User: The target is an Escherichia FaeA/PapI family transcriptional regulator: MWKEENTGADICERILLWMVHQRFQYGKIFLRIQNIASAMNMTAREVREYLDILLLSGAVGCTPFSPGASELWFITESVSDFICSGRADECDL

The starting nanobody, numbered sequentially rather than by an antibody scheme: QVQLQESGGGLVQPGGSLRLSCTASESLSSIIRIGWYRQISGKERELVARILLLANIIDYSDSVKGRFTITRDNTKNTVYLQMNSLKRGDTAVYYCNARVLRGVSINNIWGQGTQVTVSS

This is the structural model for those sequences.
Amino acid sequence: MWKEENTGADICERILLWMVHQRFQYGKIFLRIQNIASAMNMTAREVREYLDILLLSGAVGCTPFSPGASELWFITESVSDFICSGRADECDL
Amino acid sequence: QVQLQESGGGLVQPGGSLRLSCTASESLSSIIRIGWYRQISGKERELVARILLLANIIDYSDSVKGRFTITRDNTKNTVYLQMNSLKRGDTAVYYCNARVLRGVSINNIWGQGTQVTVSS
């Protein structure tokens, strides 16, 4: 039986808001998947499932796969524009 | 502060349809997530449907999937809940809820609710 807490959409929202916070509070544009996983209290494998949903929706992007390189994830320009459209004085360009 | 105004509730027969509206007092661009919850008499408020506006991701409770549809009209700052194939178990007060960023805080804003009654 499903409960409304911790749905896939809830987890996607938490990830996205955390990434938005990193971008606009701390200036961190590119985020390692392990840092996202740690912030969500999840394994990288678990959090990747939700990052793929966000990627398909156009809310986040990810660097191309390269052997030996860390995956770096970022909010897309469409998300940053959405956040800033009502808060222009709070956004660093 | 953002204010939400619901409309569209009423009395309908089983199998019927209603469309709820929730209009925000500000542009939806300041709203992270907006959607509908309901309170069936004697129960806790539960999710019905919501949109994570930042990513256009929609979440439905299992009890309404395939019957209810949430949509939005940004030009009217309005979110709609189309409720089809209504059942007596859908009788509840339906509340609009928005999660809004204000500076660094996240605020939850609730409408006053609209009654939906499914009865013969």

All structures and outcomes here are computed, and none is experimentally confirmed.

The first trial is S30T/L54W/I57T. The binder's Ser30 makes a backbone hydrogen bond to target Arg87. In CDR2, its Leu54 rests on target Leu16, Phe82 and Ile83, and its Ile57 on target Cys12 and Ser57. Is this a downgrade?

Expert: Yes, a predicted downgrade, so the starting design remains the baseline. No reliable binding pose emerges. Tryptophan may crowd the hydrophobic patch, or threonine may be too polar, but the mutations cannot be separated.

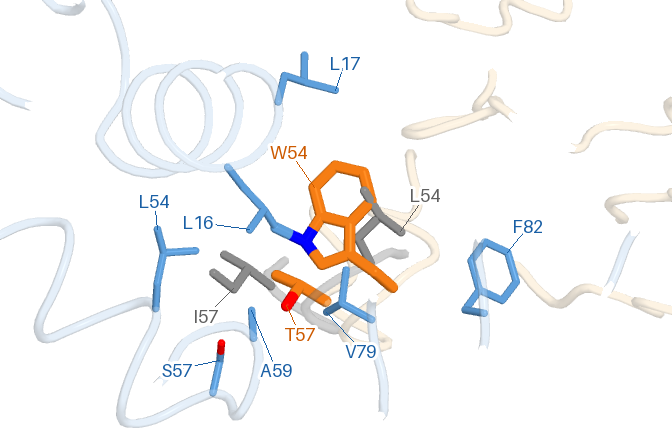
L54W and I57T near target Leu16, Ser57 and Phe82, with old side chains gray, new ones orange and target residues blue. Throughout, dashed lines are the polar contacts of just the one model drawn; only those that persist from model to model count as bonds in the text.

User: Is I31Q/L54I/N108D likely to hurt? Besides Leu54, it replaces Ile31, which grazes target Phe82, and Asn108, which has no lasting contact.

Expert: No, it is predicted to help and becomes the baseline. Ile54 packs against target Leu16, Val79 and Phe82, while positions 31 and 108 stay peripheral. Isoleucine's branching may suit the patch, though no mutation earns individual credit. Binder Arg102 also approaches the like-charged target Arg87.

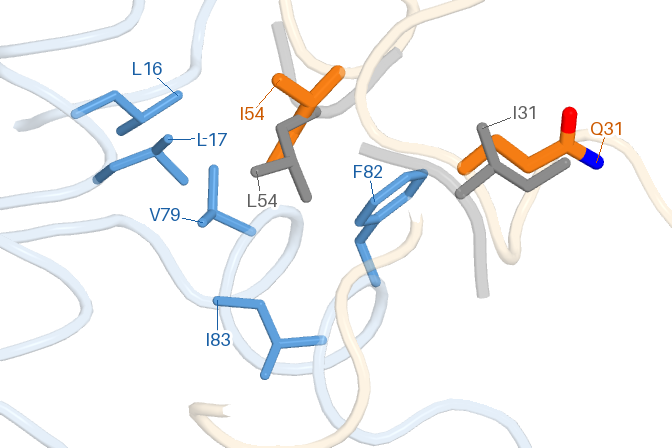
L54I and I31Q near target Leu16, Val79 and Phe82.

User: Arg33 in CDR1 packs against target Glu13 and forms a salt bridge with it. Should R33K bind worse?

Expert: Yes, predicted binding is worse, so Arg33 stays. Lysine keeps both interactions, and binder Arg102 leaves target Arg87, so the contacts don't explain the decline. Arginine's broader charged group may engage the acidic surface better.

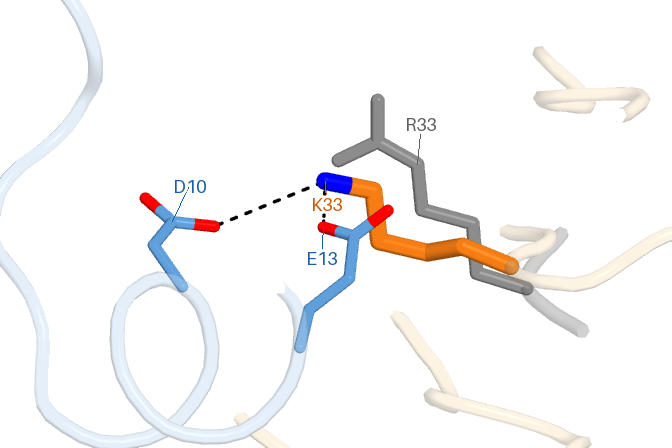
R33K beside target Asp10 and Glu13.

User: What happens with S29A/I57V/L101Q? Ser29 brushes target Phe82 and Ser85, Ile57 rests on target Cys12, and Leu101 in CDR3 grazes target Leu17 and Ile83.

Expert: Predicted binding drops sharply, leaving the baseline unchanged. The pose is too uncertain to read. Shortening residue 57 or putting a polar amide near hydrophobic side chains could each contribute.

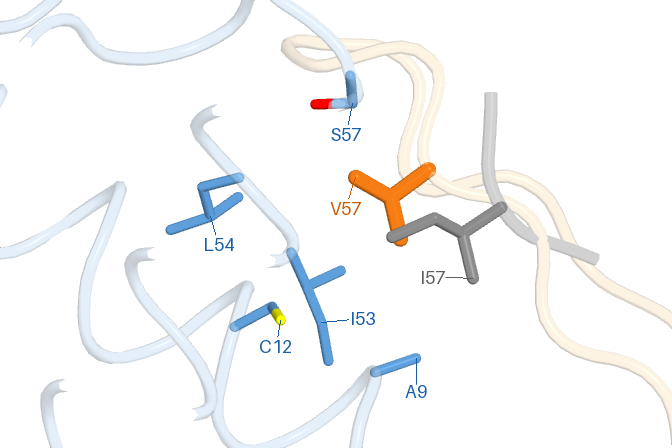
I57V near target Ala9, Cys12 and Ser57.

User: Leu52 in CDR2 lies against target Glu13. Weaker or stronger with L52I?

Expert: Stronger, by prediction, and Ile52 joins the baseline. It touches the same glutamate. Branching nearer the backbone may improve the fit or steady the strand.

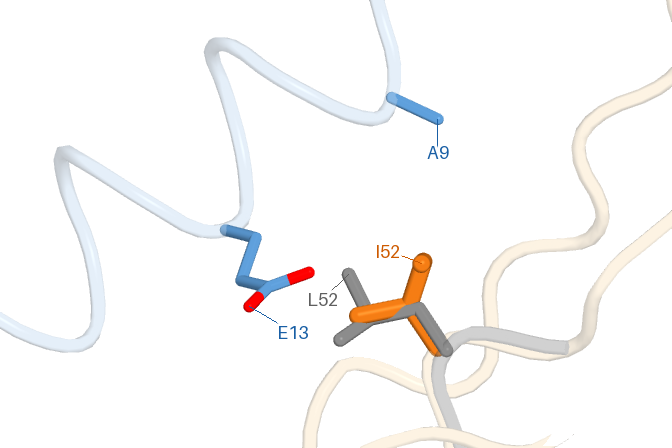
L52I beside target Ala9 and Glu13.

User: Should I expect a boost from Q31I/I32V/I54L? Gln31 skims target Phe82, Ile32 sits on target Leu17, and Ile54 now contacts target Leu16, Val79, Phe82 and Ile83.

Expert: No, expect a decline, so the baseline holds. Positions 31 and 54 keep their partners, Val32 adds target Glu13, and binder Val104 settles on target His21. These added contacts don't account for a loss, though two of the mutations undo part of an earlier gain.

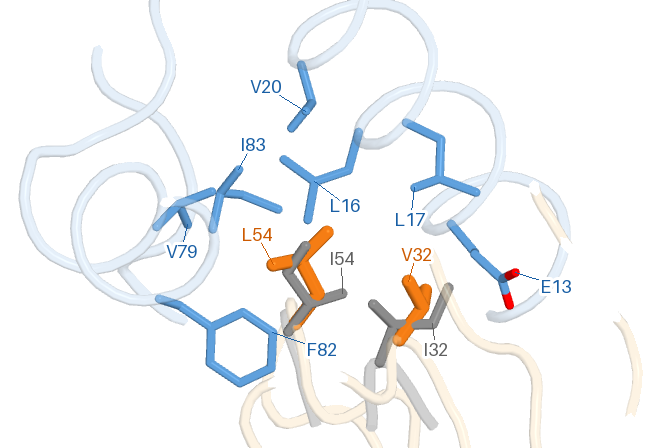
I54L and I32V near target Leu16, Leu17 and Phe82.

User: Asp108 in CDR3 has no consistent target contact. Is D108S a downgrade?

Expert: Yes, a predicted downgrade, and Asp108 stays. Serine also makes no lasting contact, while binder Leu101 gains a backbone hydrogen bond to target Arg87. The cause is unclear, but aspartate might help shape the loop.

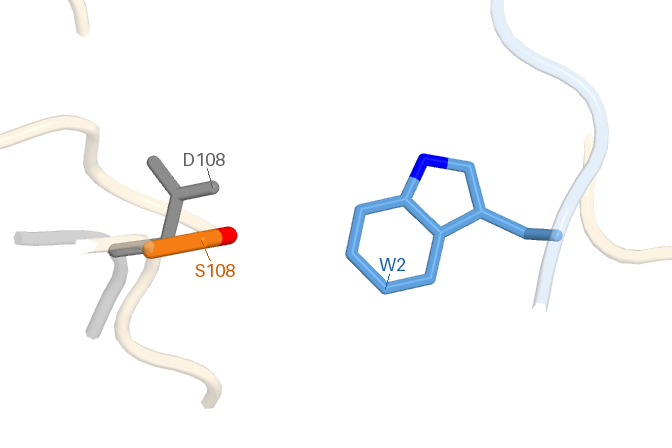
D108S, shown with target Trp2.

User: Ile106 only brushes target Leu17. Is I106T likely to hurt?

Expert: No, it should help, and this predicted gain is carried forward. Thr106 is equally marginal, but binder Leu101 now packs against target Arg87. A smaller, polar side chain at this edge may let CDR3 settle differently.

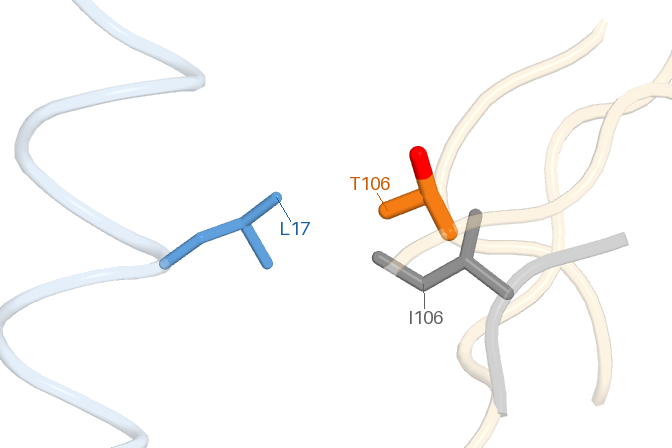
I106T near target Leu17.

User: Ser29 now hydrogen-bonds to target Ser85. Should S29N bind worse?

Expert: No, predicted binding is about the same, so Ser29 is retained. Asparagine trades the hydrogen bond for packing on target Phe82, and framework Tyr37 loses target Trp2. The changes may roughly cancel.

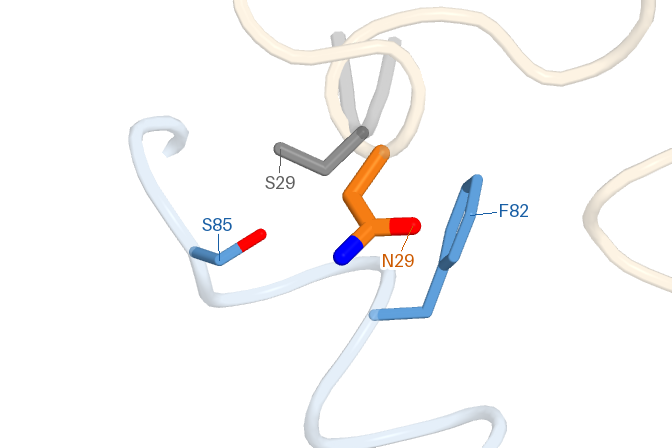
S29N beside target Phe82 and Ser85.

User: What does I54Y/I57Y/L101E do? Ile54 occupies the target's Leu16 and Phe82 patch, Ile57 touches target Cys12, and Leu101 leans on target Arg87.

Expert: Predicted binding falls steeply, with no dependable pose, and the baseline stands. Two tyrosines may be too bulky for CDR2's footprint. Glutamate could pair with target Arg87, but would also bring charge near hydrophobic residues.

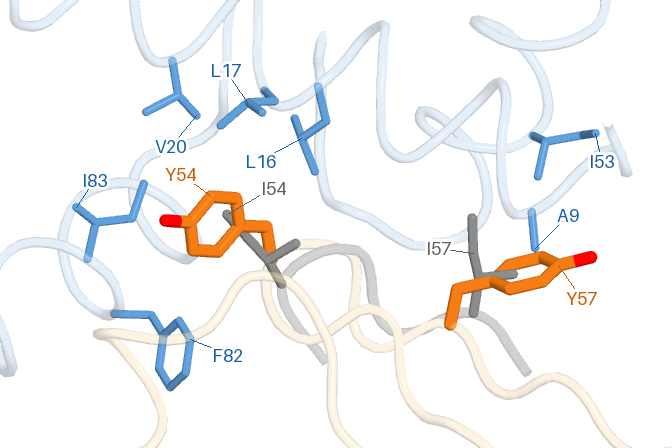
I54Y and I57Y near target Ala9, Leu16 and Phe82.

User: Val104 in CDR3 lightly touches target His21. Weaker or stronger with V104A?

Expert: Neither, in the prediction, so Val104 remains. Alanine keeps the faint contact, while binder Tyr37 loses target Trp2. Valine's extra methyl groups seem to add little.

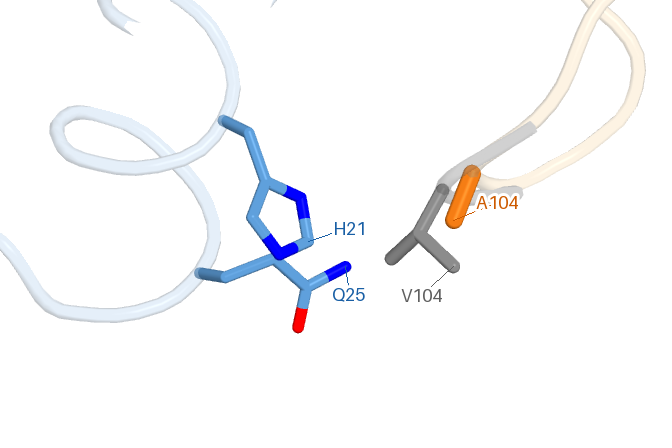
V104A near target His21 and Gln25.

User: Should Q31I/I54L/N56D boost binding? Gln31 grazes target Phe82, Ile54 covers the hydrophobic patch, and Asn56 skims target Ser57.

Expert: No, expect a large decline, and the baseline is kept. Leu54 adds target Leu17, while the other two stay marginal, so contacts offer little explanation. Q31I and I54L have now appeared together in two losses, and Asp56 may add a penalty by bringing negative charge toward an acidic target.

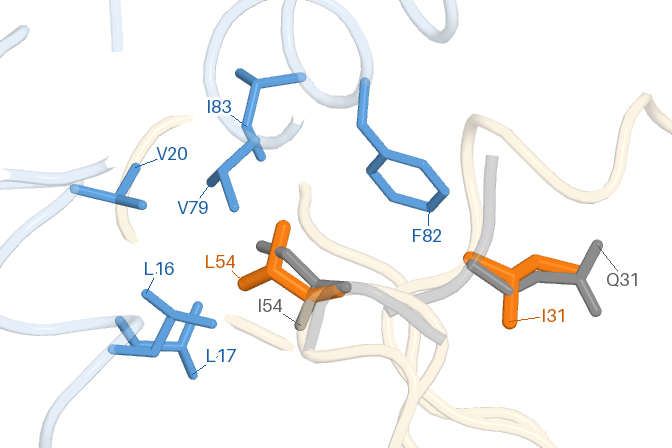
I54L and Q31I near target Leu16, Leu17 and Phe82.

User: Back at Val104, with its light touch on target His21, is V104G a downgrade?

Expert: No, a predicted upgrade and the new baseline. Gly104 brushes target His21 and Glu90. Backbone hydrogen bonds form from binder Gly103 to target Glu90 and from binder Ser29 to target Arg87, although Leu101 stops packing on that arginine. Since alanine brought no gain, glycine's backbone freedom probably matters more than small size alone.

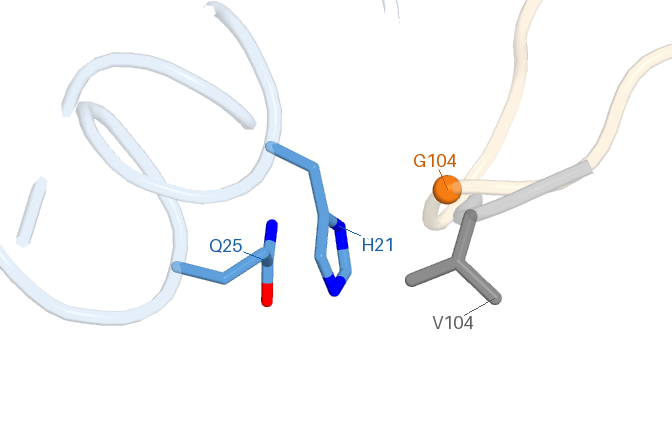
V104G near target His21 and Gln25.

User: Is L53M/L101H/G104L likely to hurt? Leu53 packs on target Phe82, Leu101 skims target Leu17, Ile83, Arg87 and Glu90, and Gly104 grazes target His21 and Glu90.

Expert: Yes, it is predicted to hurt and is dropped. Met53 keeps target Phe82, His101 meets target Ile83, and Leu104 reaches target His21, Phe24 and Gln25. However, binder Ser29 and Ser30 lose their backbone hydrogen bonds to target Arg87, binder Arg33 loses a salt bridge to target Glu4, and binder Arg102 again nears target Arg87. The new packing may come at the cost of loop placement.

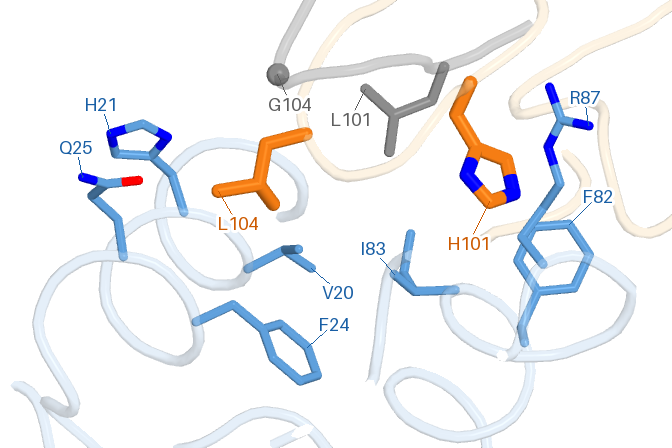
G104L and L101H near target His21, Phe24 and Ile83.

User: Should S30R/I32V/L101Y bind worse? Ser30 has its backbone hydrogen bond to target Arg87, Ile32 rests on target Leu17, and Leu101 makes only glancing contacts.

Expert: No, it is predicted to bind better and becomes the baseline. Arg30 keeps that bond, packs on target Gly86 and hydrogen-bonds to its backbone. Val32 retains target Leu17. Tyr101 covers target Leu17, Val20 and Ile83 and makes a backbone hydrogen bond to target Arg87. Binder Arg102 gains a salt bridge to target Glu90, while binder Arg33 and Arg50 lose theirs to target Glu4 and Asp10, respectively. The aromatic ring plausibly fills space that leucine left open, though its contribution isn't isolated.

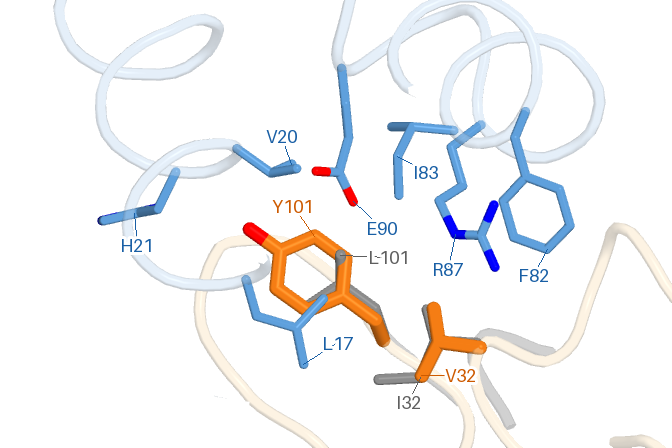
L101Y and I32V near target Leu17, Val20 and Ile83.

User: What happens with V32I/I54M/G104A? Val32 touches target Leu17, Ile54 sits in the hydrophobic patch, and Gly104 brushes target His21.

Expert: Predicted binding decreases greatly, so the baseline stays. Ile32 adds target Glu13, Met54 exchanges target Val79 for Leu17, and Ala104 has no stable contact. Binder Arg30 and Tyr101 lose their backbone hydrogen bonds to target Arg87, and Tyr101 shifts from target Val20 onto that arginine. The combined extra bulk may displace the loops.

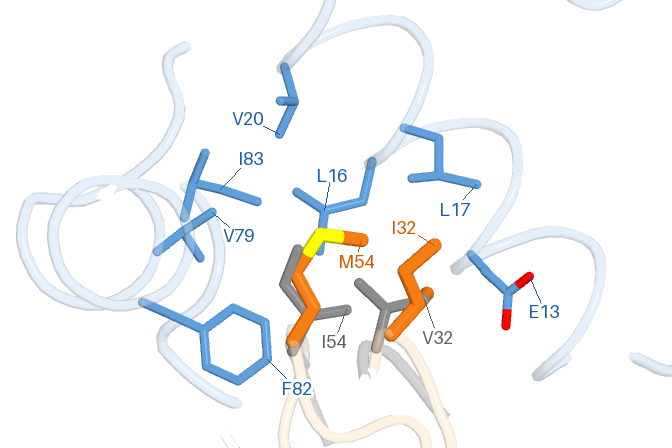
I54M and V32I near target Leu16, Leu17 and Phe82.

User: Which design is best overall, and what does this target want?

Expert: The best carries S30R/I31Q/I32V/L52I/L54I/L101Y/V104G/I106T/N108D. It has a confidently modelled interface and is predicted to bind far better than the start: QVQLQESGGGLVQPGGSLRLSCTASESLSRQVRIGWYRQISGKERELVARIILIANIIDYSDSVKGRFTITRDNTKNTVYLQMNSLKRGDTAVYYCNARVYRGGSTNDIWGQGTQVTVSS

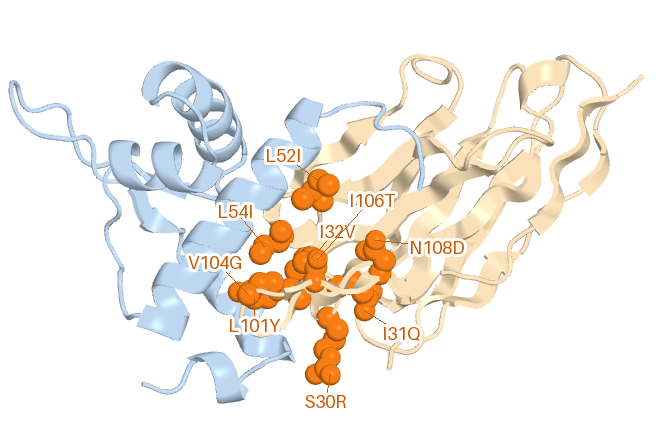
The final complex, with the target pale blue, the binder pale orange and the mutated side chains as orange spheres.

The predictions favor hydrophobic coverage of the target's helices. Binder Ile54 sits on Leu16, Val79, Phe82 and Ile83, with Leu53 also on Phe82 and Ile57 on Cys12. Binder Tyr101 spans Leu17, Val20 and Ile83 beside Val32, and isoleucine beats leucine at binder position 52. Framework Tyr37, Arg45 and Trp110 gather around target Trp2.

Around this core, they favor arginines facing acidic residues: binder Arg33 with target Asp10 and Glu13, Arg99 with target Glu13, and Arg102 with target Asp89 and Glu90. Binder Arg30 and Tyr101 hold target Arg87 through backbone hydrogen bonds. CDR3 does best with flexible Gly104, small polar Thr106 and Asp108, despite their scant direct contact.

The predictions disfavor lysine at binder position 33 and serine at 108. They also disfavor replacing Ile54 or Ile57, particularly with aromatics, and putting glutamine, glutamate or histidine at 101, although those mutations were only tested in combinations.